The starting design is an antibody Fv that sits against a nucleoside 2-deoxyribosyltransferase from Planctomycetota, engaging it with both variable domains. All structures and binding effects described here are computed, not measured.

Target sequence: MRFFIAGIMQGSHVEAVLHGQDYREQLTTLLGRFYPDSDIYDPRHEHRESLHYDDQQGCDVFMMHNRMCGEVDVVVAFLPEASMGTAIEVWEAFRHGRRVVTISPLEKNWVVRYCSHLVLEDFSALEQALEDGTFQQIVGGEPG

Starting design: VH: QITLKESGPTLVKPTQTLTLTCTVSGFSVSEFAVHWIRQPPGKALEWLGVIIGNGKTKYNAAFMSRLTITKDNSKNQVVLTMNNMDPVDTATYYCARLEYFPNSGTYWGQGTLVTVSS VL: DIQMTQSPSSLSASVGDRVTITCKASQDIRLLVAWYQQKPGKAPKLLIYDSRRRATGVPDRFSGSGYGTDFTFTISSLQPEDIATYFCQQYAKYSVTFGQGTKLEIK

A model of the two together, with the target as the first chain:
């Protein structure tokens, strides 16, 4: 199982980013507990120096991440607020027939609503869905 | 290749307990959920319950007082137990893996007809 | 529980006709609906999932649409082998539920 962690990585800080790229670590830890043999791609971990990228590097990484979203099995998106970059990543996954799990309170936002197979309000809801099988029913089971 | 097969009695008397076994091949019941679903003759499908890979269960509220689903990971088997059978419980019983991915699908056993009568 | 109300309960149509079957969910299930074909004595066969996606190997004449609570299943040009009962099913919750079915006959 290949996961891509989508969410704001750089640019201006919003409250979710200030609460952390820790969301990426929380997602990685939680998914790894239920999918120990999965590959979990975290763009922040792979590109910690992205604030220092020139235009060519930034463009190449942006395009690579969007392409990856169409190639992985599941995109897990953290959307506490609207984000154009995350919306593009979610759309790329959905249009390529990949599974999209979105963690967001924005249940009426059109990207969240129409491009997600599972919408979860917060991390507590995600953990509950992983424990009771709701997550696996939508994205596939390999809890093992 | 993925297969599920229901086995057990085809005739049960009223008040008796039904036990059905689903034998699974091609995937592990420790990793994937298995559902039990029944279909009375000429009627709609009724979901009975599910056991997920970690062993947790959920049951249809209409049946939960007399329904138990268990599994044996080493035998790759899921067991349905239903107490206090009544003639209205006459149905074809299916075990199924229900997943909705590209190139995946739902996998159903062939079903077993269980008749409840004196 | 999420109830799936399907209509019609039976339908008779000619080869080549467009056939439409509907389901209404008792609450918002977004796109999480499947459509099945069931022939006598056999287990259901998945045709459509995620409201509009065809399962592998399913002919193009089968399609689905809808979002939220109102869903439609269509056979664009009915074939003789399409005689069956058709069911909708929701999977927005692990407690899946089914429509009561539509028996399709060819005349």
């Amino acid at each position: 199982m290949r996961f891509f962690i989508a969410g704001i990585m750089q640019g201006s800080h919003v409250e979710a980013v200030l609460h952390g790229q820790d969301y990426r670590e929380q997602l990685t830890t939680l998914l790894g507990r239920f999918y120990p043999d999965s590959d979990i791609y975290d763009p922040r971990h792979e590109h910690r120096e992205s604030l220092h990228y020139d235009d060519q590097q930034g463009c190449d990484v942006f395009m690579m991440h969007n392409r990856m979203c169409g190639e992985v099995d599941v995109v897990v998106a953290f959307l506490p607020e609207a984000s154009m970059g995350t919306a593009i990543e979610v759309w790329e996954a959905f249009r390529h027939g990949r599974r999209v799990v979105t963690i967001s309170p924005l249940e009426k936002n059109w990207v969240v609503r129409y491009c997600s197979h599972l919408v979860l309000e917060d991390f507590s809801a995600l953990e509950q869905a992983l424990e009771d099988g709701t997550f696996q029913q939508i994205v596939g089971g390999e809890p093992g | 290749q993925i297969t599920l097969k229901e086995s057990g009695p085809t005739l049960v008397k009223p008040t008796q307990t039904l036990t059905l076994t689903c034998t699974v091949s091609g995937f592990s019941v420790s990793e994937f959920a298995v559902h039990w679903i029944r279909q009375p003759p000429g009627k709609a499908l009724e979901w009975l319950g599910v056991i997920i890979g970690n062993g947790k269960t959920k049951y249809n509220a209409a049946f939960m007082s007399r329904l138990t689903i268990t599994k044996d990971n080493s035998k790759n088997q899921v067991v349905l137990t239903m107490n206090n059978m009544d003639p209205v419980d006459t149905a074809t019983y299916y075990c199924a893996r229900l997943e909705y991915f590209p190139n995946s699908g739902t996998y159903w056993g062939q079903g077993t007809l269980v008749t409840v009568s004196s | 529980d999420i109830q799936m109300t399907q209509s019609p309960s039976s339908l008779s149509a000619s080869v080549g006709d467009r056939v439409t079957i509907t389901c209404k969910a008792s609450q918002d299930i977004r796109l999480l609906v499947a459509w099945y074909q069931q022939k006598p004595g056999k287990a259901p066969k998945l045709l459509i999932y995620d409201s509009r996606r065809r399962a592998t190997g399913v002919p193009d004449r089968f399609s689905g649409s809808g979002y939220g609570t109102d869903f439609t299943f269509t056979i664009s040009s009915l074939q003789p082998e399409d005689i069956a009962t058709y069911f909708c099913q929701q999977y927005a919750k692990y407690s899946v539920t089914f429509g009561q079915g539509t028996k399709l006959e060819i005349k």

Numbering runs sequentially along each chain rather than by an antibody scheme. Antibody residues are marked VH or VL, and unmarked residues belong to the target.

VL Leu31 rests against Phe94 and His117, while VL Asp50 forms a salt bridge with Arg99 and a hydrogen bond with His117. VL Asp28 and the framework residue VL Tyr67 meet Arg113, and the CDR-L3 backbone hydrogen-bonds to Gln137. In VH, CDR-H2 lies beside Glu131 and Asp132, CDR-H3 covers Arg99, Val139 and Gly140, and CDR-H1 reaches the target's C-terminal tail.

## Design 1: VL Leu32Gln

VL Leu32Gln, in CDR-L1, is predicted to impair binding severely. The leucine lies against the helical residue Ile138, whereas the glutamine variant cannot be placed reliably on the target. A polar amide is probably a poor partner for this aliphatic side chain. The starting sequence remains the working design.

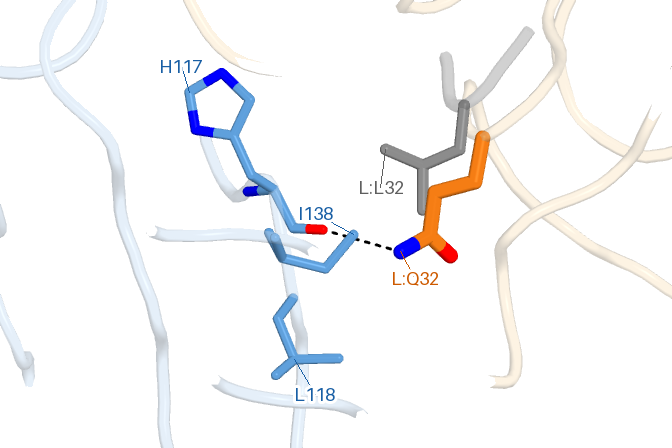
VL Leu32Gln beside His117, Leu118 and Ile138, with the old side chain in gray, the new one in orange and target residues in blue. The close-ups each come from a single predicted structure, whose polar contacts are dashed; the discussion ignores those that don't recur across predictions.

## Design 2: VL Asp50Arg

With VL Asp50Arg in CDR-L2, predicted affinity is far lower. The aspartate pairs with Arg99 and hydrogen-bonds to His117, and no dependable complex emerges with arginine. A longer, positive side chain would plausibly crowd the site and repel Arg99. The aspartate stays.

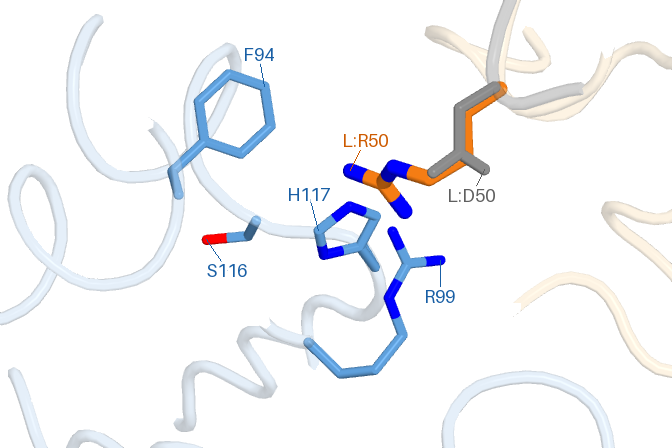
VL Asp50Arg, overlaid on the earlier design's pose, with Phe94, Arg99, Ser116 and His117.

## Design 3: VH Ile52Ala

VH Ile52Ala, in CDR-H2, leaves predicted affinity about the same. Isoleucine presses against Asp132, while alanine only grazes it and Glu131. Elsewhere, VH Tyr100 gains a backbone hydrogen bond with Gln137 and VH Pro102 meets Arg99, but VL loses contacts with Phe94 and a hydrogen bond to His117. These shifts may offset one another, and the mutation is not kept.

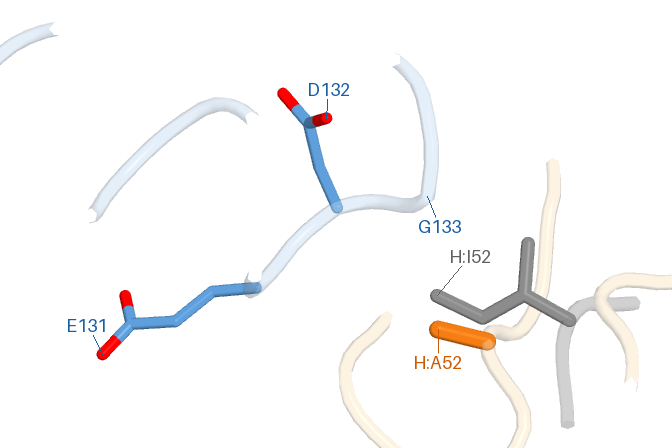
VH Ile52Ala with Glu131, Asp132 and Gly133.

## Design 4: VL Leu31Tyr

The CDR-L1 mutation VL Leu31Tyr is expected to reduce affinity sharply. Leucine fits against the rings of Phe94 and His117; with tyrosine, the antibody's placement becomes uncertain. The site may have too little room for a larger, rigid ring bearing a hydroxyl. Leucine is retained.

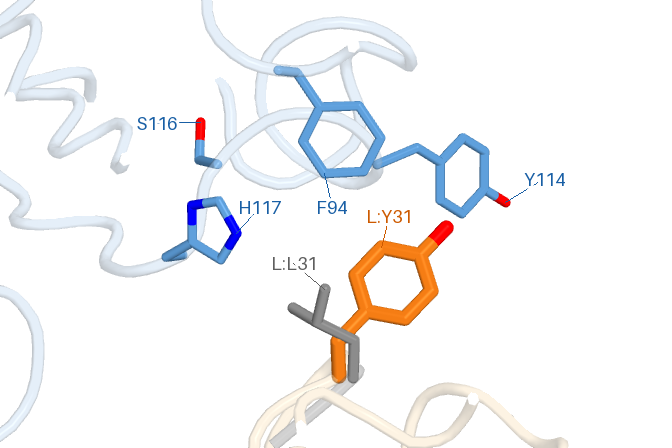
VL Leu31Tyr among Phe94, Tyr114, Ser116 and His117.

## Design 5: VL Arg30Gln

Predicted affinity is much lower with VL Arg30Gln, also in CDR-L1. Arginine donates a hydrogen bond to the backbone of His117, in a target strand. The glutamine variant yields no trustworthy bound structure, so the contacts cannot show whether losing that bond is the cause. The working design is unchanged.

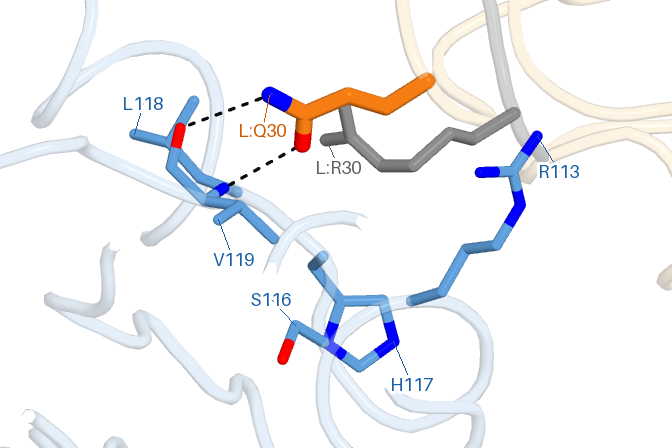
VL Arg30Gln near Arg113, Ser116, His117, Leu118 and Val119.

## Design 6: VH Gly53Phe

VH Gly53Phe, in CDR-H2, is predicted to improve binding. Glycine makes no lasting contact with the target, but the phenylalanine ring settles against the helical residue Gln136. The gain probably comes from filling vacant space and burying more surface. This mutation enters the working design.

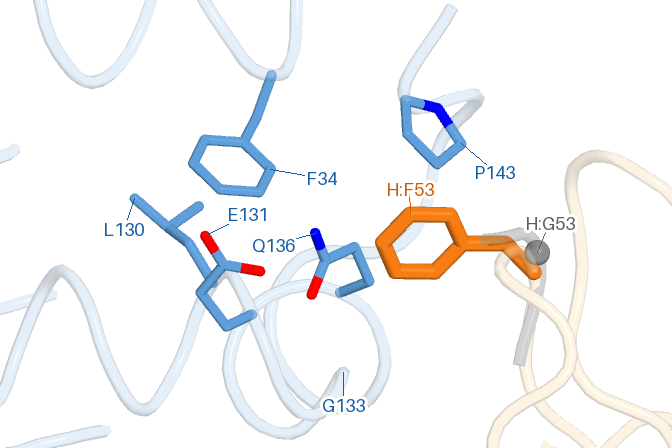
VH Gly53Phe with Phe34, Leu130, Glu131, Gly133, Gln136 and Pro143.

## Design 7: VH Phe32Tyr

Little change in affinity is expected from VH Phe32Tyr in CDR-H1. Phenylalanine leans on Gly141 in the tail, and tyrosine leans on the adjacent Glu142 instead. One aromatic contact seems to substitute for the other, and the tyrosine is not adopted.

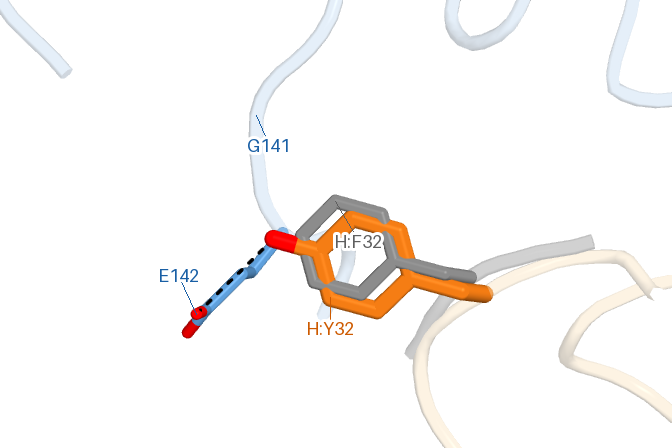
VH Phe32Tyr beside Gly141 and Glu142.

## Design 8: VL Arg30Leu

With VL Arg30Leu, predicted affinity is essentially unchanged. The hydrogen bond to the His117 backbone disappears, and leucine only brushes Arg113, Ser116, His117 and Val119. Neither that bond nor the positive charge therefore appears essential here. The contacts do not explain why glutamine fares so much worse, although that variant also lacks VH Phe53. Arginine remains in place.

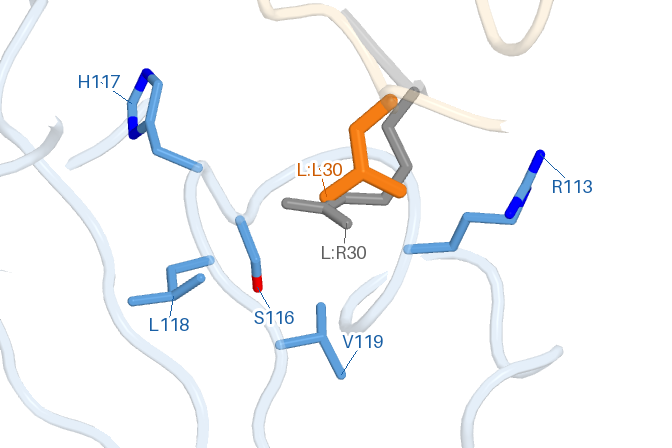
VL Arg30Leu near Arg113, Ser116, His117, Leu118 and Val119.

## Design 9: VH Lys56Tyr

VH Lys56Tyr, in CDR-H2, is expected to reduce affinity. The lysine, salt-bridged to Glu131 in the starting design, touches it only lightly in the working design. Tyrosine lies against Asp132, as VL Tyr94 now does, and VH Phe53 reaches Phe34. The added packing apparently cannot replace a positive charge beside this acidic stretch of helix, so lysine stays.

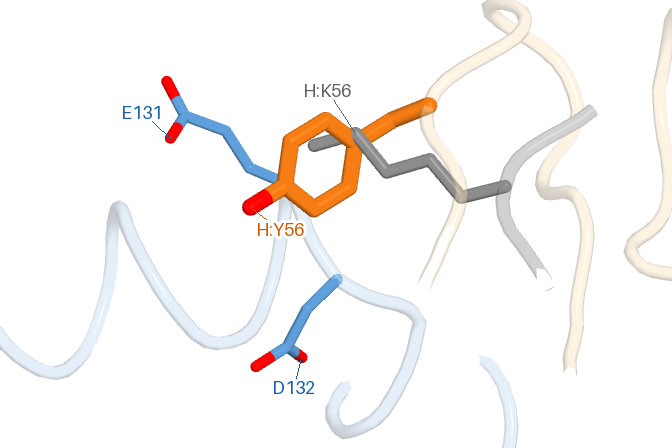
VH Lys56Tyr beside Glu131 and Asp132.

## Design 10: VH His35Gln

The CDR-H1 mutation VH His35Gln is predicted to impair binding greatly. The histidine has no persistent target contact in the working design, and the variant finds no convincing bound position, so direct contacts leave the loss unexplained. This position commonly lies near the junction of VH and VL, where histidine may support the binding loops. It is retained.

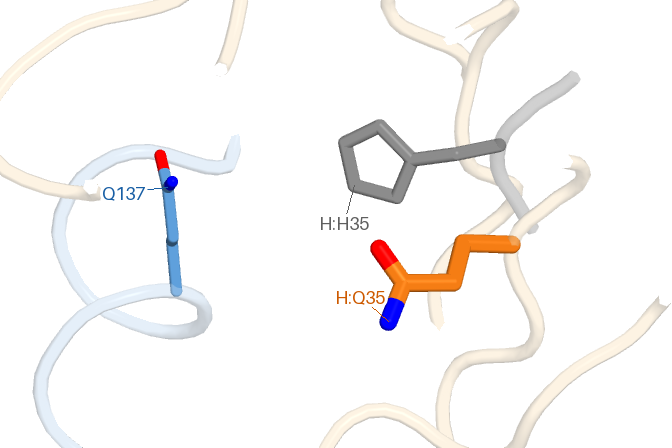
VH His35Gln near Gln137.

## Design 11: VH Phe32Ser

Predicted affinity is higher with VH Phe32Ser. The ring's contact with Gly141 is lost, and serine forms no stable replacement, so the gain has no evident source in the contacts. Since phenylalanine and tyrosine behave alike, a small side chain may simply leave the tail or CDR-H1 more room to settle. The serine is carried forward.

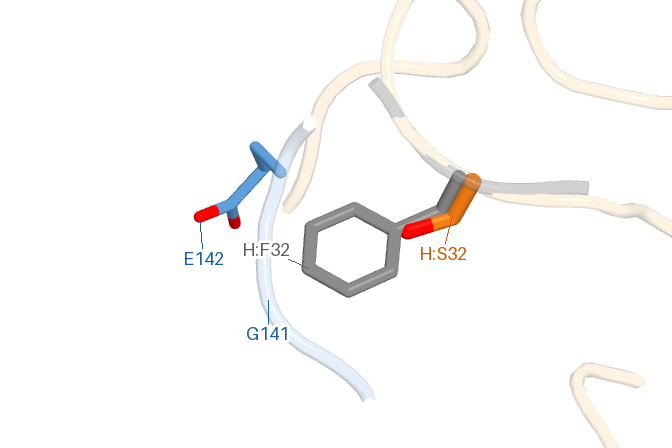
VH Phe32Ser beside Gly141 and Glu142.

## Design 12: VL Asp50Leu

VL Asp50Leu is expected to reduce affinity drastically. In the working design the aspartate hydrogen-bonds to His117, which a leucine side chain cannot do, and the variant has no well-defined binding mode. Because neutral leucine and positive arginine are both poorly tolerated, the likely requirement is the carboxylate itself. The mutation is discarded.

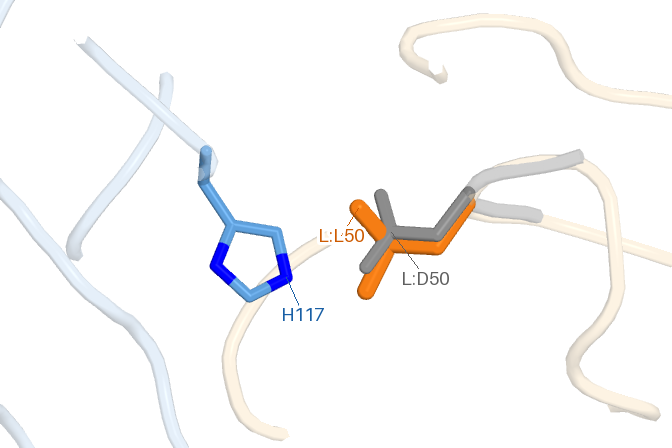
VL Asp50Leu, overlaid on the earlier design's pose, with His117.

## Design 13: VH Glu31Arg

VH Glu31Arg, in CDR-H1, is expected to enhance affinity. Glutamate skims Glu142 and Pro143; arginine is similarly loose but also reaches Asp37 and Gly141. Elsewhere, VL Arg30 gains a hydrogen bond to the Ser116 backbone. Reversing the charge probably turns repulsion from Asp37 and Glu142 into attraction, which can act without close packing. The arginine joins the working design.

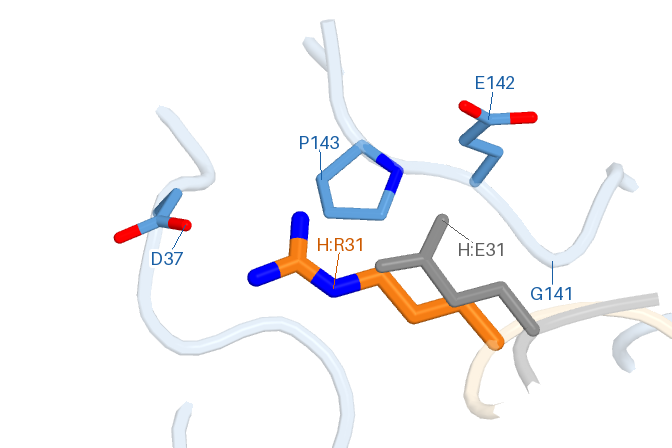
VH Glu31Arg with Asp37, Gly141, Glu142 and Pro143.

## Design 14: VL Tyr94Leu

In CDR-L3, VL Tyr94Leu is predicted to improve binding. Tyrosine lies across Asp132, Gly133 and Gln137 and hydrogen-bonds to the Gly133 backbone, whereas leucine makes only glancing contact with these residues and Thr134. Meanwhile, VH Arg31 gains hydrogen bonds with Gln136 and the Glu142 backbone, and VH Ile52 meets Gly133. The smaller side chain may let VH seat more closely. The leucine is kept.

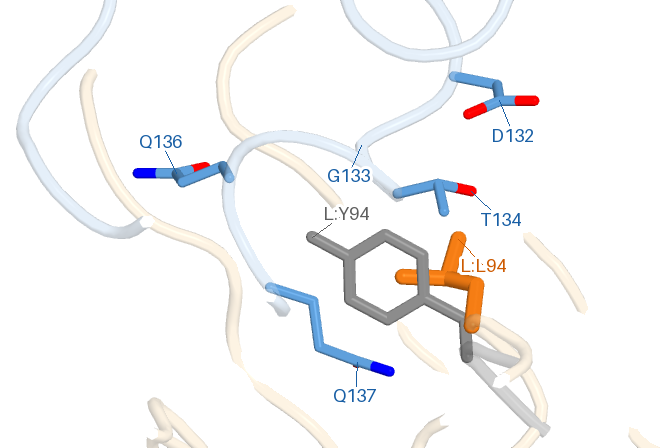
VL Tyr94Leu with Asp132, Gly133, Thr134, Gln136 and Gln137.

## Design 15: VH Arg31Lys

VH Arg31Lys makes no appreciable difference to predicted affinity. In the working design, arginine forms salt bridges with Asp37 and Glu142 and hydrogen-bonds to the backbone of Glu142 and Pro143. Lysine preserves only the packing against Glu142 and the bond from its own backbone to Gln136, and VH Asn54 loses a hydrogen bond to Glu131. Positive charge thus seems to matter more than exact geometry. The working design keeps arginine.

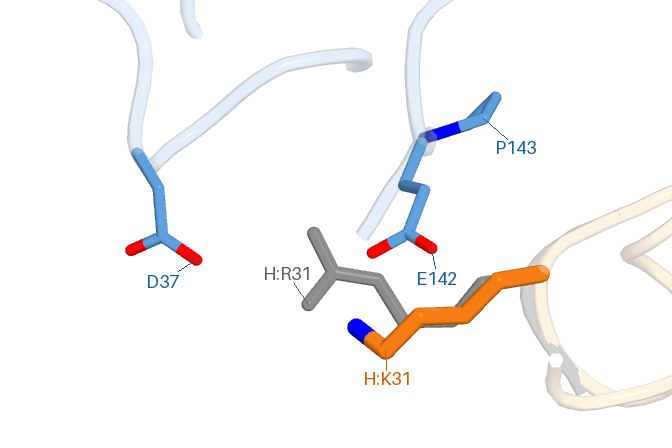
VH Arg31Lys with Asp37, Glu142 and Pro143.

## The final design and the target's preferences

Design 14 is the best overall, combining VH Glu31Arg, VH Phe32Ser, VH Gly53Phe and VL Tyr94Leu. Its predicted affinity is far higher than that of the starting design, and its interface is modelled with confidence.

Final design: VH: QITLKESGPTLVKPTQTLTLTCTVSGFSVSRSAVHWIRQPPGKALEWLGVIIFNGKTKYNAAFMSRLTITKDNSKNQVVLTMNNMDPVDTATYYCARLEYFPNSGTYWGQGTLVTVSS VL: DIQMTQSPSSLSASVGDRVTITCKASQDIRLLVAWYQQKPGKAPKLLIYDSRRRATGVPDRFSGSGYGTDFTFTISSLQPEDIATYFCQQYAKLSVTFGQGTKLEIK

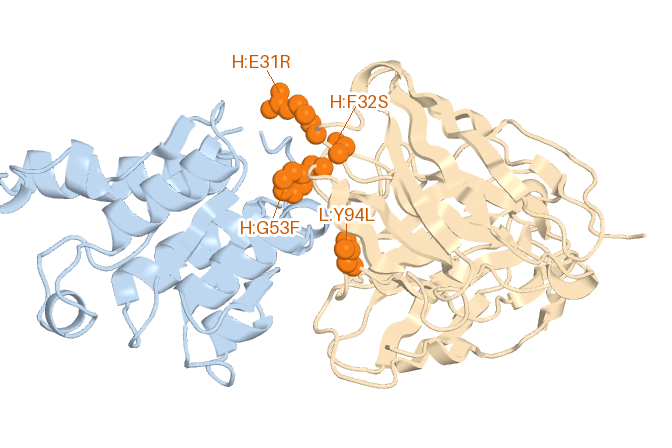
The whole final complex, with the target in pale blue, the antibody in pale orange and side chains that differ from the start as orange spheres.

The predictions favor a closely fitted VL surface around Phe94, Arg99 and His117, with aspartate at VL 50 and leucine at VL 31. Leucine is also preferred to glutamine at VL 32, although its contact with Ile138 does not persist in the final model. VL 30 accepts arginine or leucine. Histidine is favored at VH 35, where it hydrogen-bonds to Gln137 in the final complex. CDR-H3, VL Asp28, VL Arg53 and VL Tyr67 maintain their contacts, but their side-chain preferences are untested.

Along the acidic C-terminal helix and tail, predicted binding benefits from positive charge: arginine or lysine at VH 31, and lysine at VH 56. Bulk suits VH 53, where phenylalanine ultimately rests against Phe34 and Pro143, while smaller side chains are favored over aromatic rings at VH 32 and VL 94. The predictions argue against removing the carboxylate at VL 50, placing an acid at VH 31, introducing tyrosine at VL 31 or VH 56, and using glutamine at VL 30, VL 32 or VH 35.